# Antibody Fv substitutions against a bacterial cupin type-2 domain-containing protein

The target was a bacterial cupin type-2 domain-containing protein.

Target sequence: MVVHRQAFSSGNLLADLPATPGTDELIQVLASHAGNGVKIERIVSHGHATPLHEWYDQTRHEWVMVVQGEAIIAFDSERDDLHLRAGDYVDIPAHCRHRVAWTLPDTDTVWLAVFY

Starting Fv, with heavy (HC) and light (LC) chains each numbered sequentially: VH: QVQLVESGGGVVRPGRSLRLSCAASGFTLSDNQMNWVRQAPGKGLEWVAYISVSRGNIYYRDSVKGRFTISRDDSKNTLYLQMNSLRTEDTAVYYCARELIDKTTPAYTYIGMDVWGLGTTVTVSS VL: DIVMTQSPLSLSVTPGEPASISCRSSQSLDVKYYGRVLDWYLQKPGHSPQLLIYLASNRFSGVPDRFSGSGSGTEYTLKISRVEAEDVGVYYCMQRVDLPYTFGQGTKLEIK

This is the structural model for those sequences.
Amino acid sequence: MVVHRQAFSSGNLLADLPATPGTDELIQVLASHAGNGVKIERIVSHGHATPLHEWYDQTRHEWVMVVQGEAIIAFDSERDDLHLRAGDYVDIPAHCRHRVAWTLPDTDTVWLAVFY
Amino acid sequence: QVQLVESGGGVVRPGRSLRLSCAASGFTLSDNQMNWVRQAPGKGLEWVAYISVSRGNIYYRDSVKGRFTISRDDSKNTLYLQMNSLRTEDTAVYYCARELIDKTTPAYTYIGMDVWGLGTTVTVSS
Amino acid sequence: DIVMTQSPLSLSVTPGEPASISCRSSQSLDVKYYGRVLDWYLQKPGHSPQLLIYLASNRFSGVPDRFSGSGSGTEYTLKISRVEAEDVGVYYCMQRVDLPYTFGQGTKLEIK
């Protein structure tokens, strides 16, 4: 009888937050698997925002939720801005141009992002 | 200190090309939003072109689209403006300018064009 | 394109007296979460432009406190509380709300 054991990793998205904010968001890959193209990231913001006139335009879909804090996402279109609080999520299609217009200035906003 | 120096201006006939260069010192050019602004003789300031830090966002005023190309060479810390099919209306002093975002605090401060070069003169005449 | 209109286009001021320059935009310059995205520049004779005021009311580093900016929406004002000889030049407002960025026509300030 042969038993295969699979490796796993675990953690807490709210653990080990930076003691002081950096000049840019902290982005950490939590999982990435070749062949499927799926990538999972933790993102930590503290008043960070996408500069005016700069836009994300990604080749993958991005499903993202706010685990803690608040944020606003703006779209390069006539769409209304999207206000996200803890537990809220959005699935942003590939090539849907967007930016983070605002995050809470005085506390950490923790995001979970899935690129697929 | 922080400095921008333009070069490459000159006198050319309509339909010709010129490449302007803007050498940056005292800061990393690719970390900044950059602009070209021009001023025709005796006239006001006119924005020409913009290049973003990330994501490769590039914009032009309508009158130069398809003729001018903004670019940068990170290894030389230099911004360029390739100007093709020049017209007499393009006659101006051309400035490069840094558009600064102050990131010393997480709530960024959007300062604007804080450093300008001395300008380089382009004259397009028949 | 956002049209920026300055008034007056020319201003002659006795040293020590105040000066006021108006700038009107064809649409609001208030940008949610970024503020009032309107700058003021001075171009002294023979020089390149220099930043005076950013985001409507913030003095750039090294700019004397006799310069102040105010306004919101479509109407903005630059004030010089006591004009000095070194303030001679052309003043421009500029919006950074939308590309293309646009400048006002300029206001030439002279000493009388």
């Amino acid at each position: 009888m042969v038993v295969h054991r699979q490796a796993f990793s675990s953690g807490n998205l709210l653990a080990d937050l930076p003691a002081t904010p950096g000049t840019d968001e902290l982005i950490q890959v939590l999982a990435s698997h070749a062949g499927n193209g799926v990538k999972i990231e933790r993102i930590v913001s503290h008043g960070h925002a996408t500069p005016l006139h700069e836009w994300y335009d990604q080749t993958r879909h991005e499903w993202v939720m706010v685990v803690q804090g608040e944020a606003i996402i703006a779209f390069d279109s006539e769409r209304d801005d999207l206000h996200l609080r803890a537990g809220d999520y959005v699935d942003i299609p590939a090539h849907c141009r967007h930016r983070v217009a605002w995050t809470l200035p005085d506390t950490d906003t923790v995001w979970l992002a899935v690129f697929y | 200190q922080v400095q921008l120096v333009e070069s490459g201006g000159g006198v050319v006939r309509p339909g010709r090309s010129l490449r302007l260069s803007c050498a940056a010192s005292g800061f990393t050019l690719s970390d900044n939003q950059m602009n070209w602004v021009r001023q025709a003789p005796g006239k006001g300031l006119e924005w020409v072109a913009y290049i973003s830090v990330s994501r490769g966002n590039i914009y032009y005023r309508d009158s130069v689209k398809g003729r001018f190309t903004i670019s940068r060479d990170d290894s030389k810390n230099t911004l360029y403006l390739q100007m093709n099919s020049l017209r007499t209306e393009d006659t101006a002093v051309y400035y490069c300018a840094r558009e600064l975002i102050d990131k010393t605090t997480p709530a960024y401060t959007y300062i604007g064009m804080d450093v300008w070069g001395l300008g380089t003169t382009v004259t397009v005449s028949s | 394109d956002i049209v920026m209109t300055q008034s007056p286009l020319s201003l002659s001021v006795t040293p020590g007296e105040p000066a006021s320059i108006s700038c009107r935009s064809s649409q609001s310059l208030d940008v949610k979460y970024y503020g009032r995205v309107l700058d003021w520049y001075l171009q002294k004779p023979g020089h390149s432009p220099q930043l005076l005021i950013y985001l409507a009311s913030n003095r750039f580093s090294g700019v004397p406190d006799r310069f102040s900016g105010s306004g919101s929406g479509t109407e903005y004002t630059l004030k010089i509380s006591r004009v000095e000889a070194e303030d001679v030049g052309v003043y421009y407002c500029m919006q950074r709300v939308d590309l293309p960025y646009t400048f006002g026509q300029g206001t030439k300030l002279e000493i009388k």

All structures and binding effects described here were computed, and none were measured.

## LC F60→L

LC F60→L left predicted binding essentially unchanged, and the starting design remained the parent. Neither side chain at this CDR-L2 position made a stable target contact, which probably explains the tolerance. Elsewhere, HC K103 gained packing against target T23 without evident benefit.

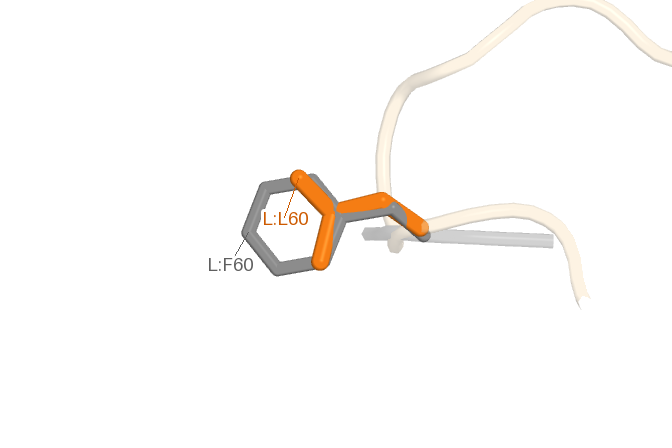
LC F60→L, with the old side chain in gray, the new one in orange and no target residue (blue in other close-ups) near enough to draw. Each close-up shows one of several predicted models, with close polar atoms joined by dashes; some don't hold up in repeat predictions, and the text doesn't count them.

## HC R55→V and K103→T

Computed binding went down with HC R55→V and K103→T, and the pair was dropped. In the parent, R55 in CDR-H2 had no persistent contact, whereas K103 in CDR-H3 formed a salt bridge with target D24. Removing positive charge near that acid may have contributed, but the candidate could not be placed reliably on the target, and neither substitution was tested alone.

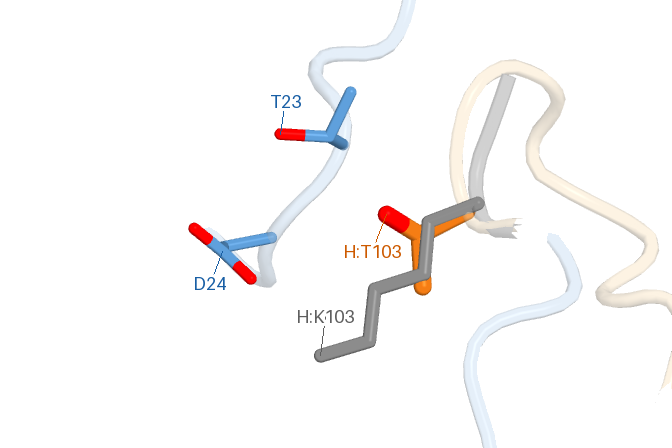
HC K103→T with target T23 and D24.

## LC L99→R and Y101→N

Together, LC L99→R and Y101→N were predicted to be deleterious, so the parent was kept. Both original CDR-L3 residues packed against target H53. A charged chain and a short amide plausibly offered that ring a poorer surface than leucine and tyrosine, although the new contacts were too uncertain to describe.

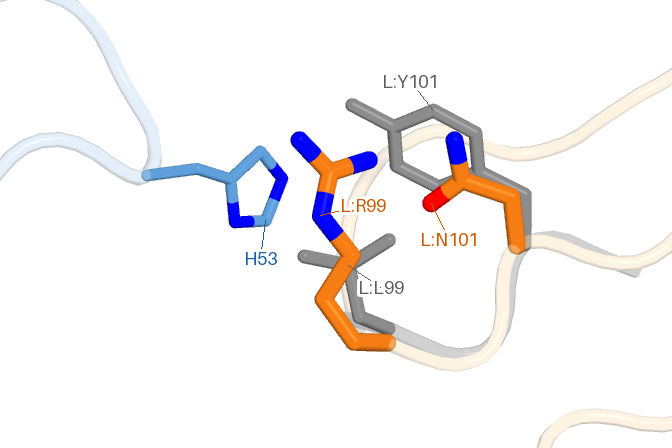
LC L99→R and Y101→N with target H53.

## HC Q33→K and A107→H

Predicted binding was sharply reduced by HC Q33→K with A107→H, and neither was retained. Q33 in CDR-H1 had hydrogen-bonded to target E54 and the backbone of target L52, while A107 in CDR-H3 only grazed target G47. Lysine cannot both donate and accept hydrogen bonds as an amide does, and histidine needs more room than alanine. Without a dependable model of the complex, either explanation remained possible.

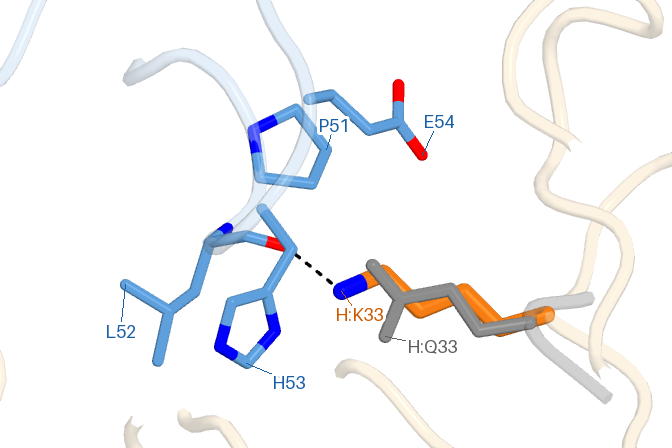
HC Q33→K with target P51, L52, H53 and E54.

## LC R96→G

The LC R96→G candidate was expected to be a weaker binder and was set aside. This CDR-L3 arginine had bonded to target H53 through its backbone, which glycine could in principle also do, so the contact alone did not explain the result. Added flexibility may have unsettled the loop, but no reliable bound arrangement emerged.

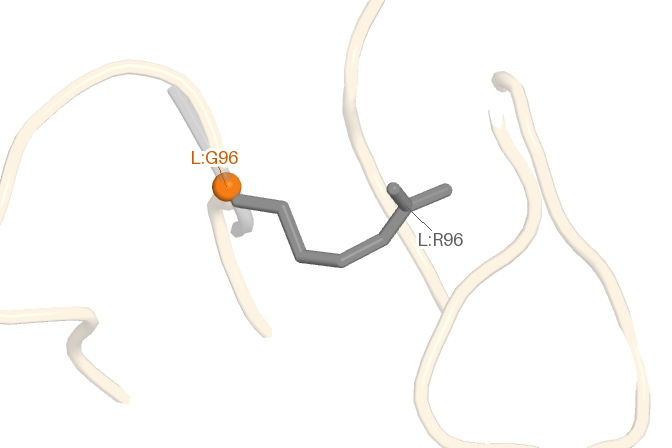
LC R96→G, with no target residue near enough to draw.

## HC Y50→W, Y59→I and A107→D with LC Y101→F

Combining HC Y50→W, Y59→I and A107→D with LC Y101→F reduced predicted binding, and the parent stood. HC Y50 in CDR-H2 and LC Y101 had both rested against target H53. HC Y59, also in CDR-H2, had lightly touched target H53, W55 and R97, and HC A107 lay beside target G47. Reshaping three neighbors of target H53 may have spoiled the fit, though the candidate's placement was uncertain.

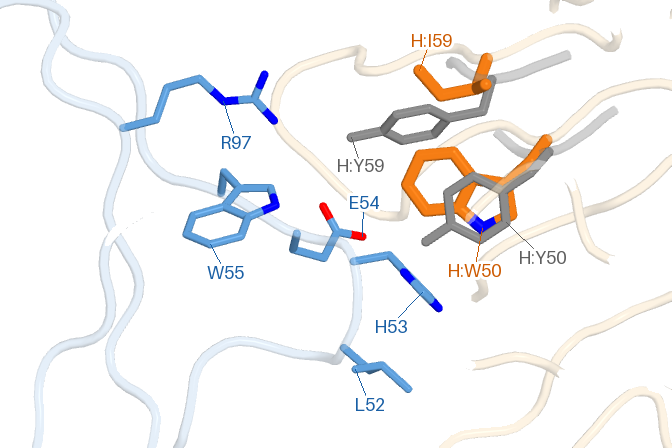
HC Y50→W and Y59→I with target L52, H53, E54, W55 and R97.

## HC Q33→S, R55→T and Y59→D with LC Y34→F

Computed binding went down steeply with HC Q33→S, R55→T and Y59→D plus LC Y34→F, and all four were discarded. LC Y34 in CDR-L1 had hydrogen-bonded to target R99 and the target T50 backbone while packing against target L52 and R99. Phenylalanine lacks the hydroxyl for such bonds, and serine may be too short to replace HC Q33 at target L52 and E54. HC R55 and Y59 had made little contact. Lost hydrogen bonds were therefore a plausible cause, with no trustworthy structure to confirm it.

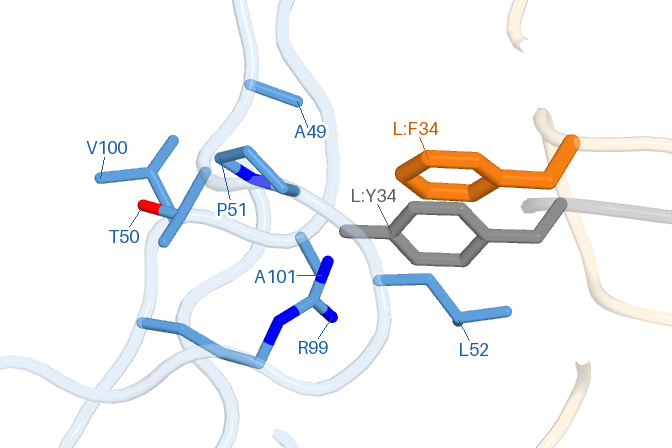
LC Y34→F with target residues including T50, L52 and R99.

## HC D31→S, S54→I, K103→R and A107→P

Predicted binding was improved by HC D31→S, S54→I, K103→R and A107→P, and this candidate became the parent. In CDR-H2, S54 had hydrogen-bonded to target E54; isoleucine bonded to it through the backbone and packed against target E54 and Y56. HC P107 exchanged alanine's marginal contact for packing against target P105. Position 31 in CDR-H1 still had no stable contact.

HC R103 lacked the salt bridge to target D24, and packing was lost between HC Y50 and target H53, HC Y110 and target L52, and LC Y33 and target A101. The new nonpolar contacts may have outweighed these losses, although no single substitution could be credited.

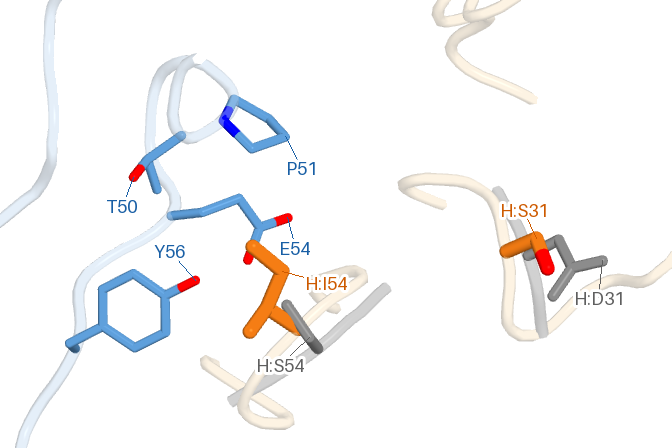
HC S54→I and D31→S with target T50, P51, E54 and Y56.

## HC V53→T and LC L99→I

HC V53→T with LC L99→I was predicted to be beneficial, and both were carried forward. Threonine, similar to valine in shape but bearing a hydroxyl, kept the CDR-H2 backbone bond to target E54 and added a side-chain bond. LC I99 touched target H53 more lightly than leucine had.

Nearby, HC N57 gained packing against target E54 and HC Y59 bonded to the target H53 backbone, while HC I54 lost its backbone bond. Better polar pairing along this target loop may account for the pair's effect.

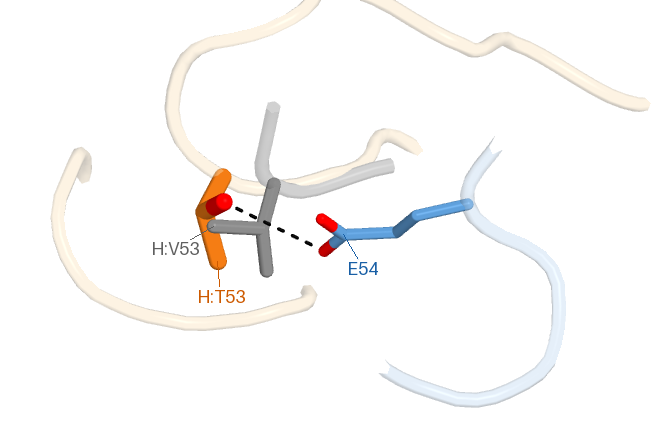
HC V53→T with target E54.

## HC Y50→F, S52→A and P107→G with LC V97→P

The set of HC Y50→F, S52→A and P107→G with LC V97→P was predicted to be neutral and was not adopted. HC F50 packed against target H53, which tyrosine had only brushed, and HC A52 preserved packing against target E54. HC G107 traded contact with target P105 for a backbone bond to target G47. In CDR-L3, P97 stayed at the edge of target H53.

HC I54 regained its backbone bond and LC K32 formed a salt bridge with target D81, but HC P106 lost packing against target H48. These gains and losses may have cancelled.

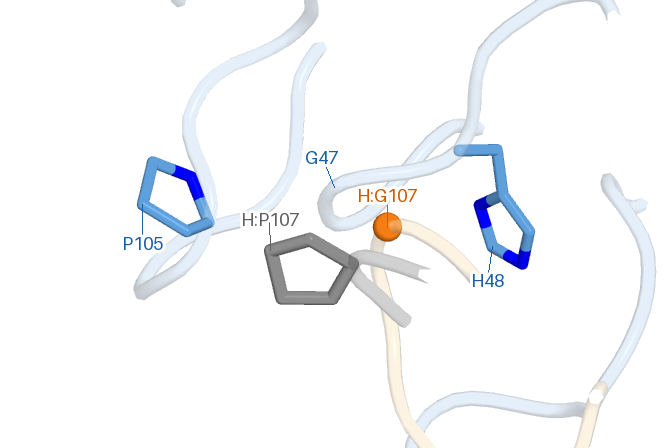
HC P107→G with target G47, H48 and P105.

## HC S52→G

Computed binding went up with HC S52→G alone, giving a new parent. Glycine gave up most of serine's packing against target E54, yet HC I54 recovered its backbone bond to that glutamate. Removing the side chain may have let CDR-H2 settle more favorably around the acid.

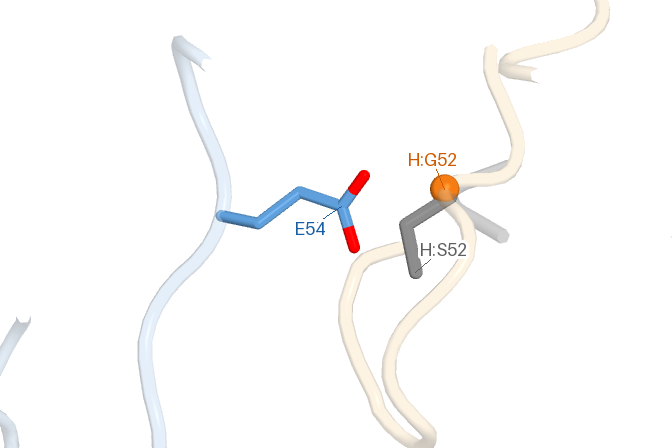
HC S52→G with target E54.

## HC Y108→I

HC Y108→I was expected to give a weaker binder, so tyrosine stayed. Isoleucine at this CDR-H3 position still packed against target H48 but could not replace the hydrogen bond to the target T23 backbone. HC P106 also lost packing against target G47 and H48. New contacts from HC Y50, Y59 and R103, to target E54, H53 and T23 respectively, apparently did not compensate.

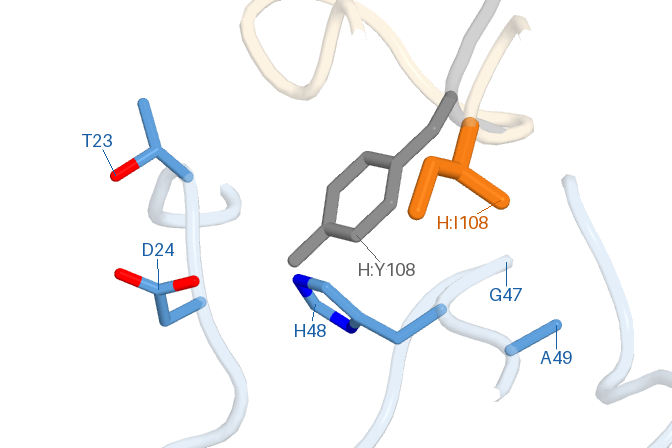
HC Y108→I with target T23, D24, G47, H48 and A49.

## HC Y50→R and Y110→I

With HC Y50→R and Y110→I, predicted binding was greatly reduced, and the parent was retained. HC R50 replaced tyrosine's glancing contacts with a bond to the target L52 backbone and packing against target H53. In CDR-H3, I110 packed against target L52 instead of P51, and LC K32 gained a salt bridge with target D81. These contacts did not explain so large a drop; partial burial of arginine's charge or loss of the aromatic ring against proline may have contributed.

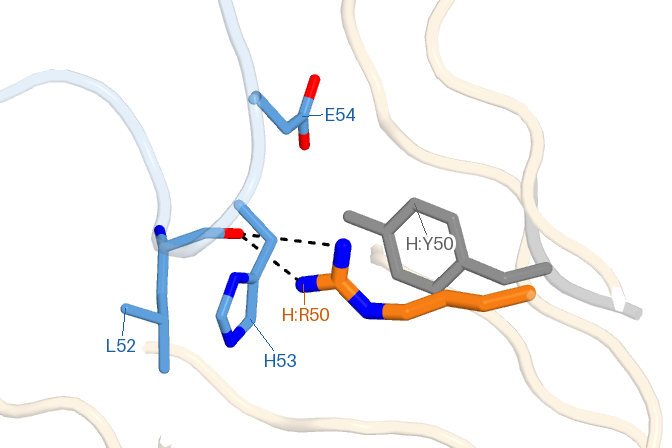
HC Y50→R with target L52, H53 and E54.

## LC D98→E

Predicted binding was about the same after LC D98→E, which was not kept. Both acids made only marginal contact with target H53 from CDR-L3, so the extra length appeared to add nothing.

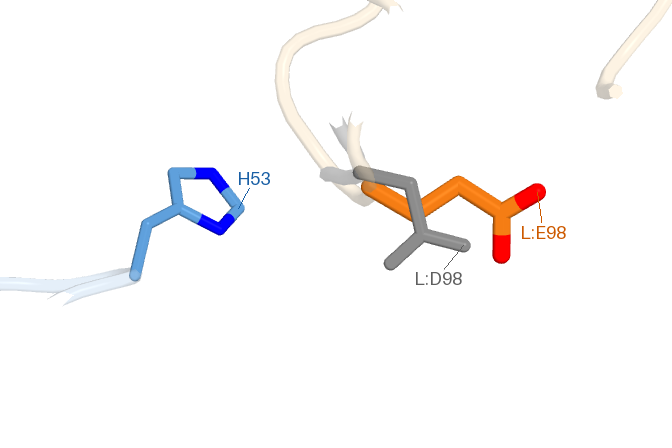
LC D98→E with target H53.

## Resulting design and target preferences

The best design carried HC D31→S, S52→G, V53→T, S54→I, K103→R and A107→P, with LC L99→I. It was expected to be a far stronger binder than the starting Fv, and its interface was modelled with moderate confidence.

Final sequence: VH: QVQLVESGGGVVRPGRSLRLSCAASGFTLSSNQMNWVRQAPGKGLEWVAYIGTIRGNIYYRDSVKGRFTISRDDSKNTLYLQMNSLRTEDTAVYYCARELIDRTTPPYTYIGMDVWGLGTTVTVSS VL: DIVMTQSPLSLSVTPGEPASISCRSSQSLDVKYYGRVLDWYLQKPGHSPQLLIYLASNRFSGVPDRFSGSGSGTEYTLKISRVEAEDVGVYYCMQRVDIPYTFGQGTKLEIK

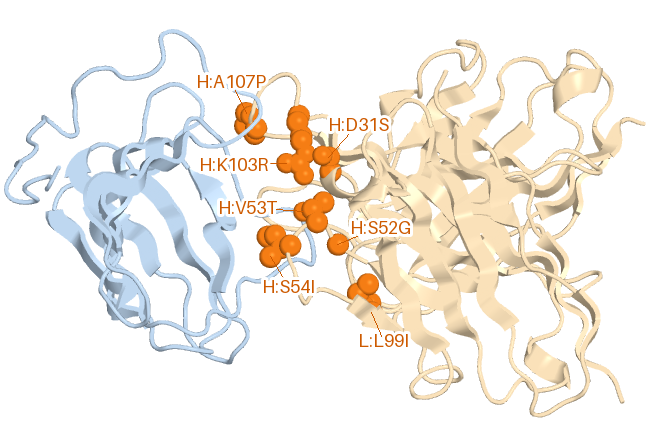
The final complex, with the target in pale blue, the binder in pale orange and side chains that differ from the start as orange spheres.

The predictions favored a close fit around the target's T50–Y56 loop, especially E54. That meant an amide at HC 33, glycine at HC 52, a small hydroxyl side chain at HC 53 and a branched nonpolar one at HC 54. Of the retained substitutions, only the glycine was tested alone. HC N57, HC Y59 and LC Y34 hydrogen-bonded to the loop's backbone, HC I101 and Y110 covered target P51, and LC R96 and Y101 held target H53. On the flanks, the favored design used prolines at HC 106 and 107, a hydrogen-bonding tyrosine at HC 108, and an aromatic ring at LC 33 against target I72, A101 and W102.

The predictions disfavored glycine at LC 96 and isoleucine at HC 108. They also disfavored combinations that replaced HC Q33, HC Y110, LC Y34 or LC Y101, or put arginine or tryptophan at HC 50. Overall, they favored hydrogen bonds supported by nonpolar packing and did not require the salt bridge to target D24.